Scientist: The target is ribosome-binding factor A from Atribacterota: MKEQRVERVAELIKREVSIILLSRVRDPRLKRFTITRVKVSQDLRQAKVFIYFPEGDKEEKYQALQKATGFIKSELALRLRIKFMPEIVFVIDDTMEKAFQVVELLNQMERKEDGSEKGDN

The starting design is an 89-residue minibinder: DEEEEEDEELYQRYNERNFEEIQELIKRLEKAVKEFRRGGGDKEGRREYRRLLRRFKRELESKLEEVLRALRDDEPGDRSAEDILRRFR

Computed backbone of the complex, before any changes:
Amino acid sequence: MKEQRVERVAELIKREVSIILLSRVRDPRLKRFTITRVKVSQDLRQAKVFIYFPEGDKEEKYQALQKATGFIKSELALRLRIKFMPEIVFVIDDTMEKAFQVVELLNQMERKEDGSEKGDN
Amino acid sequence: DEEEEEDEELYQRYNERNFEEIQELIKRLEKAVKEFRRGGGDKEGRREYRRLLRRFKRELESKLEEVLRALRDDEPGDRSAEDILRRFR
Repeated sequence: MKEQRVERVAELIKREVSIILLSRVRDPRLKRFTITRVKVSQDLRQAKVFIYFPEGDKEEKYQALQKATGFIKSELALRLRIKFMPEIVFVIDDTMEKAFQVVELLNQMERKEDGSEKGDN
Repeated sequence: DEEEEEDEELYQRYNERNFEEIQELIKRLEKAVKEFRRGGGDKEGRREYRRLLRRFKRELESKLEEVLRALRDDEPGDRSAEDILRRFR
């Protein structure tokens, strides 16, 4: 079994989940999103769908995704016509949060090195 | 309808690439910080290293602003980097 099959399944899932969220899911909390990547396990049993929401409370978005997962899986099964549907797991993409944490760390290092820190260490 | 789906695919691919670039910048910065700490650095080395980190920080901030502007589409970016930084608390 080739790695090309895993990549192809991941691209199909990314595309179809995007369409399902845009056109078939009515929850307004799930409308402004970006699917940043999909990782499919080598045995094709699990697909992690990384999704970013630029606005709103992340916990609220995650709970809404969990409630919609069954519907999304059903829609995927109809669209993909695959015999073995991987388990769909949504993960909130934290790349932007990590980036801002790095920026803040660098700001703190600058303050300590420039003496802008007044005795903090 | 089919045209809209193709436009959405291009938008998603563009955003996926942008997130990958941010991840690469983070990795470069983390590696640079680790190498600085391992070297110990004299005072002149620390000053030059601090300027390098400041440049990388500006590069990351610029990319973050670009990505968030693209995700929102209708907001000007003249104050977005500071607004974005404030949201990560």

How does it sit?

Colleague: Its first two helices lie along the target helix running from Thr95 to Glu113, and its third reaches target Phe100. Helix 1 also crosses the target's strands at Thr34, Thr36 and Tyr52. These structures and all the binding changes are computed predictions, not measurements.

Scientist: What about K57L? In binder helix 2, Lys57 rests against target Val103 and Leu106, hydrogen-bonds to Asn107 and forms a salt bridge with Glu110.

Colleague: Computed binding goes down sharply, and no reliable bound arrangement emerges. Leucine is nonpolar like lysine's stem but lacks its charged tip, so the polar contacts probably matter.

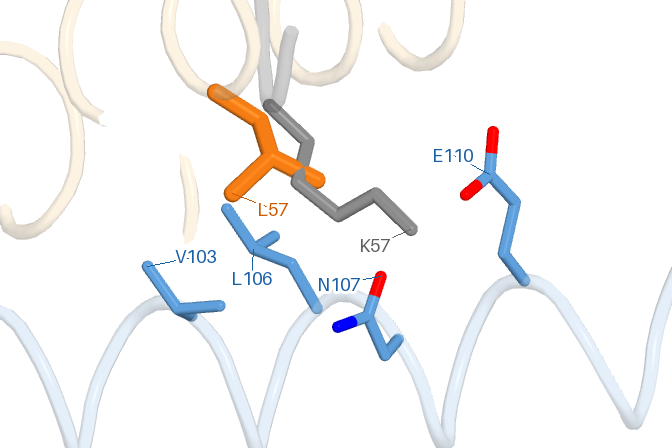
K57L beside target Val103, Leu106, Asn107 and Glu110, with the old side chain gray, the new one orange and target residues blue. Only one of the repeated predictions is pictured each time, with dashes for its possible hydrogen bonds; the text counts only contacts that most of the models share.

Scientist: The next candidate combines E16Y, F19L and R54N. Binder Glu16 pairs with target Lys14, touches Thr36 and lies near the like-charged Glu11. Binder Phe19 covers target Thr36, Tyr52, Asp93, Thr95 and Met96, while binder Arg54 pairs with target Glu110.

Colleague: The predicted effect is strongly negative, leaving the binder's placement uncertain. Removing two salt bridges while shrinking a well-packed side chain could explain it, but no swap can be singled out.

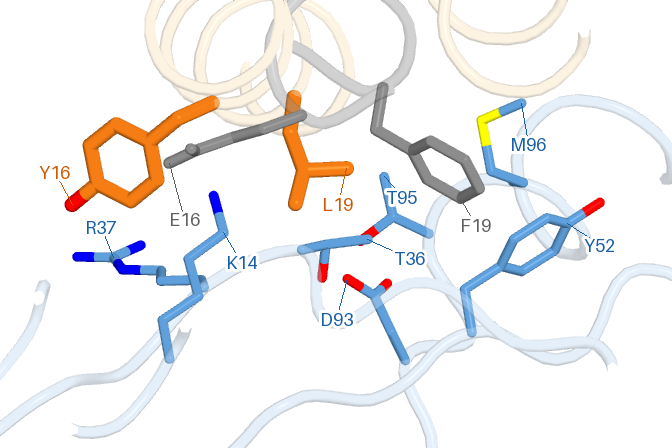
F19L and E16Y with target Lys14, Thr36, Tyr52, Asp93, Thr95 and Met96.

Scientist: And E5L, I22E and F88N together? Binder Glu5 grazes target Arg15 and Ile19, binder Ile22 rests on target Thr95, and binder Phe88 meets target Phe100.

Colleague: That is predicted to be very damaging, with no dependable complex. Two hydrophobic contact residues become polar, which may be the cost, though their effects are entangled.

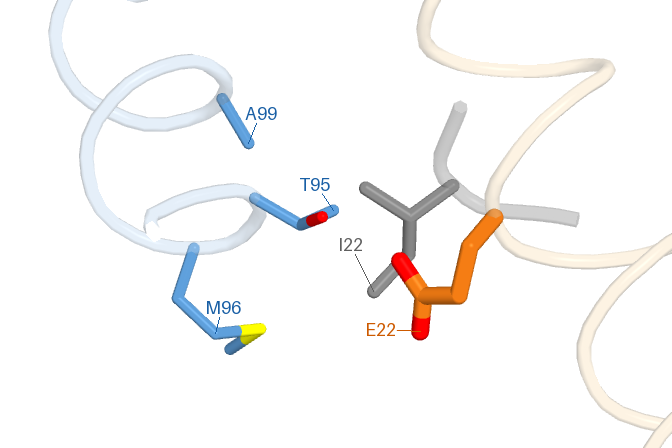
I22E overlaid on the earlier design's pose, near target Thr95, Met96 and Ala99.

Scientist: What of Q12W with N15E, in helix 1? Binder Gln12 hydrogen-bonds to the backbone of target Ile35, and binder Asn15 touches target Thr34.

Colleague: Computed binding goes down. The tryptophan lies against target Lys14 and makes a backbone hydrogen bond with it, while the glutamate only brushes Thr34 and Ile35. Binder Glu9 also loses its salt bridge to target Arg15. Together, the swaps seem to loosen the hold on the strand.

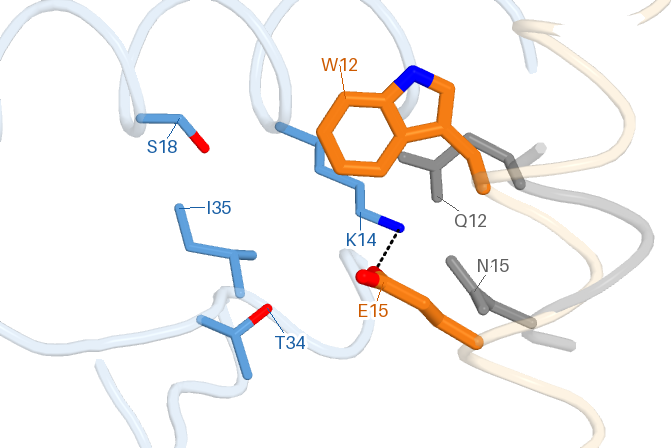
Q12W and N15E near target Lys14, Ser18, Thr34 and Ile35, with the old binder overlaid on the new pose.

Scientist: In helix 2, binder Arg50 touches target Glu113 and pairs with Asp114. What does R50Q do?

Colleague: It is predicted to be tolerated, without a gain, so it isn't kept. Glutamine stays against target Glu113 and hydrogen-bonds to it, perhaps offsetting the lost salt bridge.

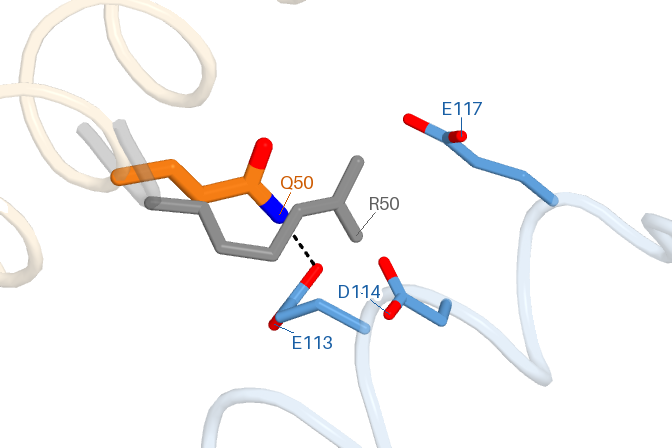
R50Q with target Glu113, Asp114 and Glu117.

Scientist: On the same helix, binder Leu64 nestles against target Met96, Ala99 and Phe100. How does L64F fare?

Colleague: The predicted effect is negative. The ring keeps target Met96 and Ala99 but loses Phe100, and binder Lys57 loses target Leu106 and Glu110. Despite added contacts on helix 1, the extra bulk probably disturbs how helix 2 sits.

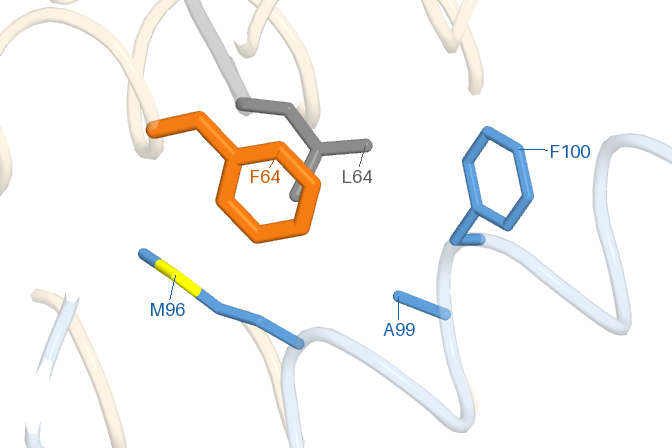
L64F with target Met96, Ala99 and Phe100.

Scientist: What about I22R alone, where the binder's isoleucine leans on target Thr95?

Colleague: Computed binding goes far down, and the candidate has no trustworthy placement. This spot likely suits a nonpolar side chain, since burying charge is costly. That also fits the earlier combination containing I22E.

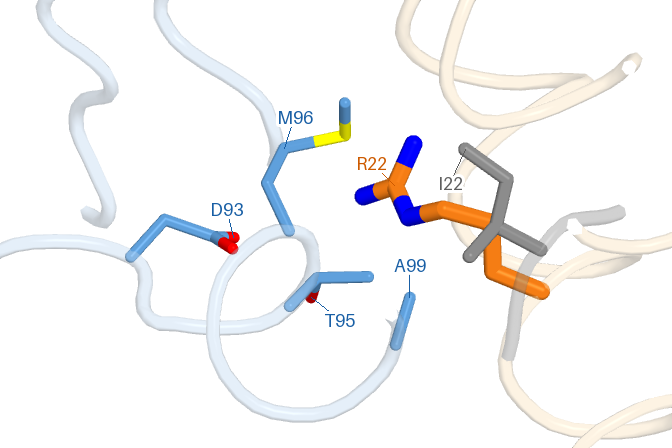
I22R overlaid on the earlier design's pose, near target Asp93, Thr95, Met96 and Ala99.

Scientist: And F88R, replacing the helix 3 ring that touches target Phe100?

Colleague: Computed binding is essentially unchanged, and the swap is left behind. Arginine finds no lasting target contact, which suggests the ring's contact is dispensable.

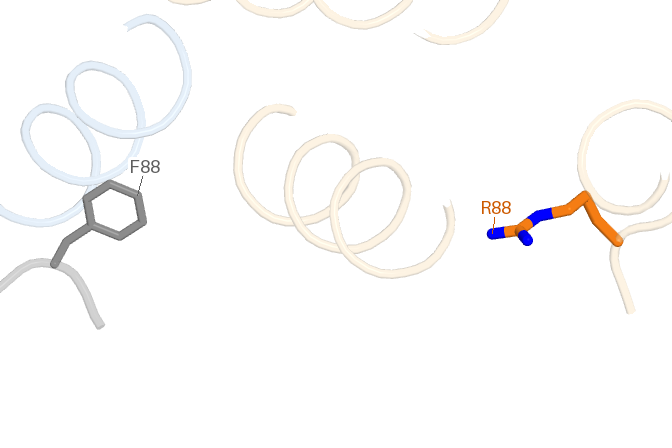
F88R with the old binder overlaid on the new pose and no target residue close enough to draw.

Scientist: K57D returns to the binder lysine that meets target Val103, Leu106, Asn107 and Glu110. What happens?

Colleague: It is predicted to be severely damaging, again without a credible complex. Aspartate is short and would bring negative charge near target Glu110. Taken with K57L, this suggests the position needs both reach and a positive tip.

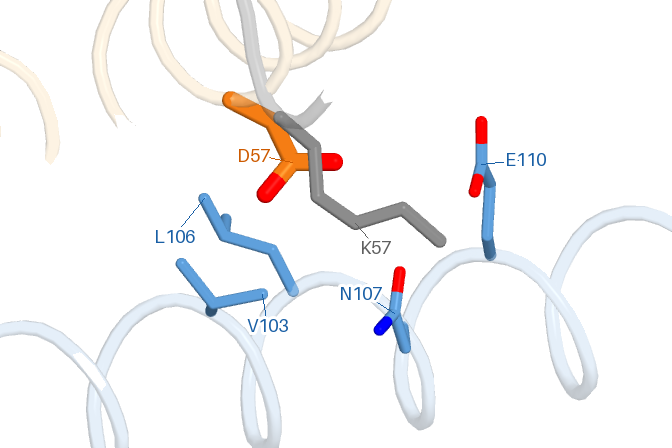
K57D with target Val103, Leu106, Asn107 and Glu110.

Scientist: In helix 1, binder Leu29 sits against target Val102 and Leu106. What about L29I?

Colleague: That is predicted to be advantageous, making this the best design so far. Isoleucine keeps both contacts, and binder Ile26 now reaches target Val102 too. Branching nearer the backbone may let the helices fit more snugly.

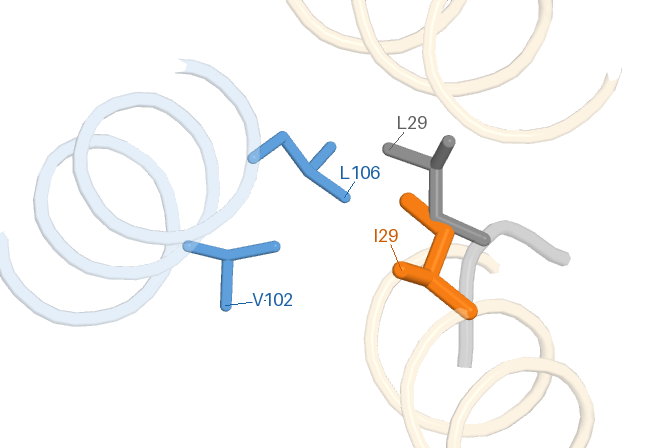
L29I with target Val102 and Leu106.

Scientist: Building on that, what does I84V do? Binder Ile84, in helix 3, touches target Phe100.

Colleague: The predicted effect is neutral, so isoleucine stays. Valine still reaches target Phe100, and the missing methyl group apparently matters little.

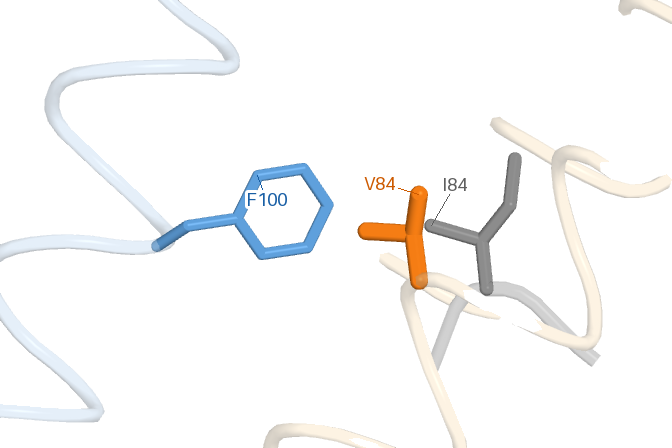
I84V with target Phe100.

Scientist: Next come I29L, L53P and L85A. Binder Ile29 touches target Val102 and Leu106, binder Leu53 touches target Leu106 and Met109, and binder Leu85 touches target Phe100.

Colleague: Computed binding goes down steeply, with no convincing docked structure. Proline within helix 2 is a plausible cause because it disrupts helical hydrogen bonding. However, the candidate also undoes L29I and trims binder Leu85, so the blame remains uncertain.

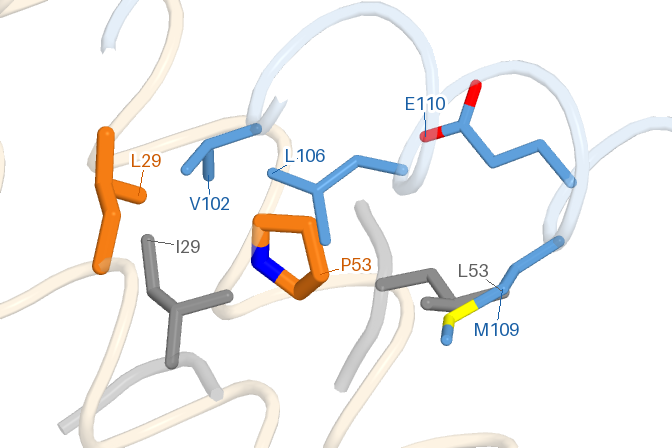
I29L and L53P with target Val102, Leu106, Met109 and Glu110.

Scientist: What about F19I? That binder ring spans target Thr36, Tyr52, Asp93, Thr95 and Met96.

Colleague: Computed binding goes up, and the swap joins L29I. Isoleucine keeps those contacts except Asp93. Binder Tyr11 now reaches target Arg32, and binder Asn15 reaches target Tyr52. A more compact side chain may let helix 1 settle against the strands.

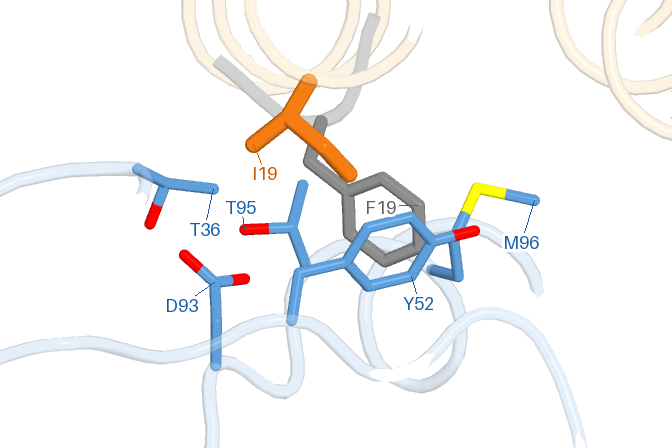
F19I near target Thr36, Tyr52, Asp93, Thr95 and Met96, with the old binder overlaid on the new pose.

Scientist: And E9L, L71N and L85Q? In the best design so far, binder Glu9 and Leu85 have no stable target contact, while binder Leu71 touches target Pro54 and Glu55.

Colleague: The predicted effect is positive, and all three carry forward. Binder Leu9 meets target Leu22, binder Asn71 retains target Pro54, and binder Gln85 has no regular partner. The new hydrophobic contact may help, despite a lost salt bridge between binder Glu75 and target Arg32, but no swap is isolated.

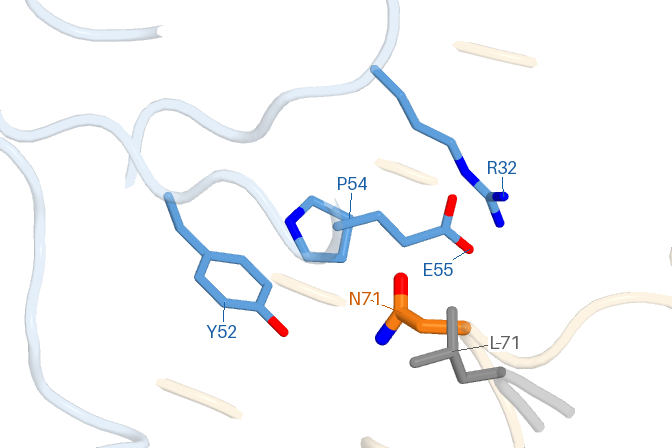
L71N with target Arg32, Tyr52, Pro54 and Glu55.

Scientist: In helix 2, binder Leu60 lies against target Ala99, Val102 and Val103. How about L60M?

Colleague: It is predicted to be tolerated but no better, so leucine remains. Methionine keeps target Ala99 and Val103 while losing Val102, and probably fills the space comparably.

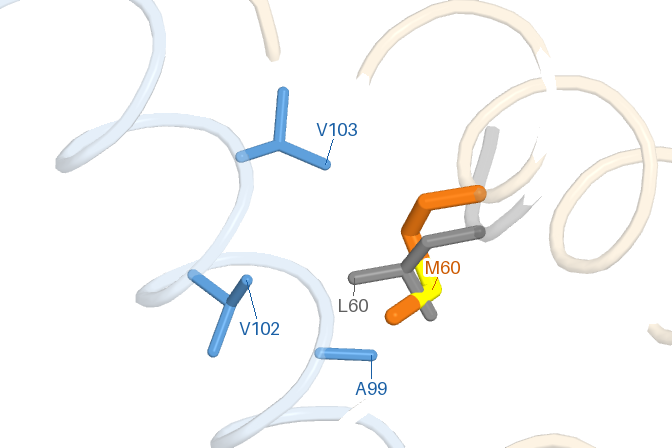
L60M with target Ala99, Val102 and Val103.

Scientist: What of N15I with D74F? Binder Asn15 touches and hydrogen-bonds to target Thr34, while binder Asp74, in a loop, has no persistent contact.

Colleague: The pair is predicted to be advantageous, and both are kept. Isoleucine gives up the hydrogen bond but lies against target Thr34 and Tyr52, while phenylalanine just skims Arg32. Binder Asn71 gains a hydrogen bond to target Tyr52. Better packing around that tyrosine is a reasonable explanation, though either swap could contribute.

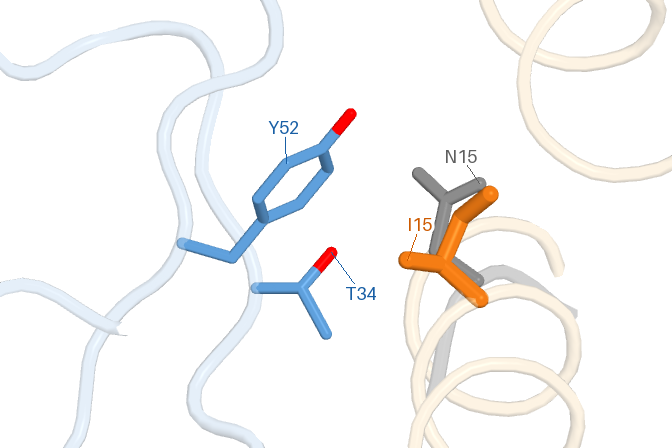
N15I with target Thr34 and Tyr52.

Scientist: And Q23R with V33I, both in helix 1? Binder Gln23 touches and hydrogen-bonds to target Thr95, and binder Val33 meets target Met109.

Colleague: The predicted effect is heavily negative. The binder sits differently, and neither new side chain holds a target contact. Larger residues may not fit the earlier arrangement, but their separate roles are unknown.

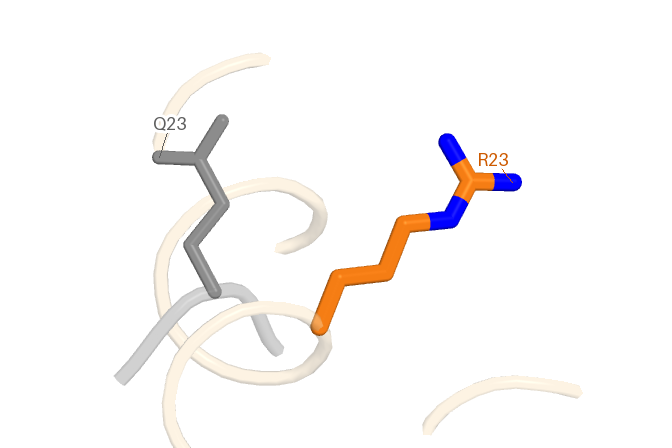
Q23R with the old binder overlaid on the new pose and no target residue near enough to draw.

Scientist: Binder Ile19 touches target Thr36, Tyr52 and Thr95. What does I19Y do?

Colleague: Computed binding goes down a long way. Tyrosine keeps those contacts and adds target Asp93 and Met96, but binder Gln12 loses its hydrogen bond to the backbone of target Phe33. The local contacts don't explain so large a drop. As with phenylalanine, a ring may hinder the seating of helix 1, and the hydroxyl may be costly to bury.

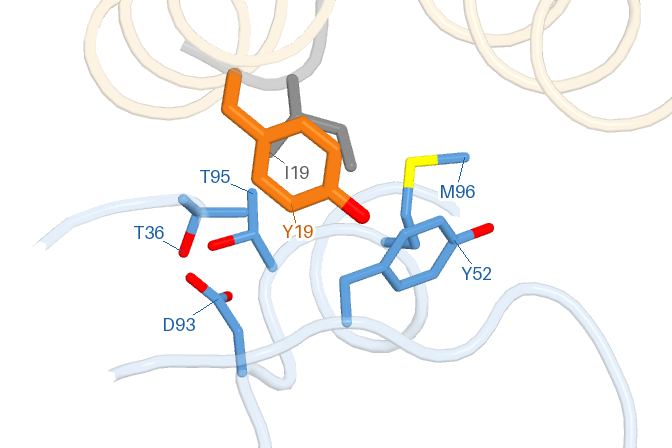
I19Y with target Thr36, Tyr52, Asp93, Thr95 and Met96.

Scientist: Which design is best overall?

Colleague: The one carrying E9L, N15I, F19I, L29I, L71N, D74F and L85Q, whose predicted binding is far better than the starting design's: DEEEEEDELLYQRYIERNIEEIQELIKRIEKAVKEFRRGGGDKEGRREYRRLLRRFKRELESKLEEVLRANRDFEPGDRSAEDIQRRFR

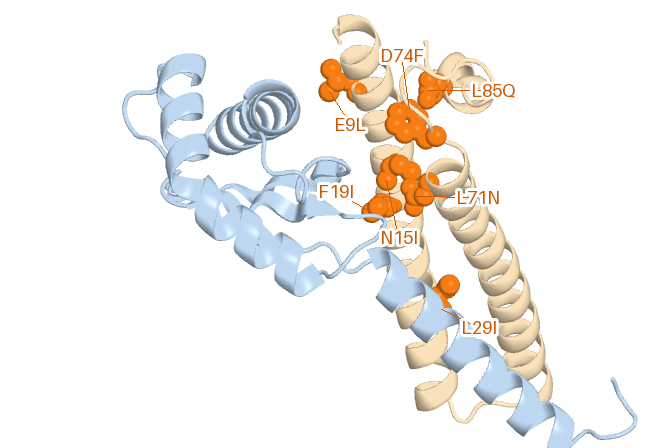
The whole final complex, with the target pale blue, the binder pale orange and side chains that differ from the start as orange spheres.

Scientist: So what does this target want from a binder?

Colleague: The predictions favor an aliphatic face against the target helix from Thr95 to Leu106, supplied by binder Ile22, Ile26, Ile29, Leu53, Leu60 and Leu64. Beside it, they favor a long, positive side chain at binder position 57, reaching target Asn107 and Glu110. Near target Thr36 and Tyr52, isoleucine at binder position 19 is preferred to an aromatic ring.

With less certainty, because those swaps come in groups, they favor binder Leu9 against target Leu22, binder Ile15 and Asn71 around target Tyr52, and hydrogen-bonding glutamines at binder positions 12 and 23. Binder positions 50, 60, 84 and 88 allow some variation. On the binder, the predictions argue against charge at 22, losing the lysine at 57, aromatic bulk at 19 or 64, and probably proline within helix 2.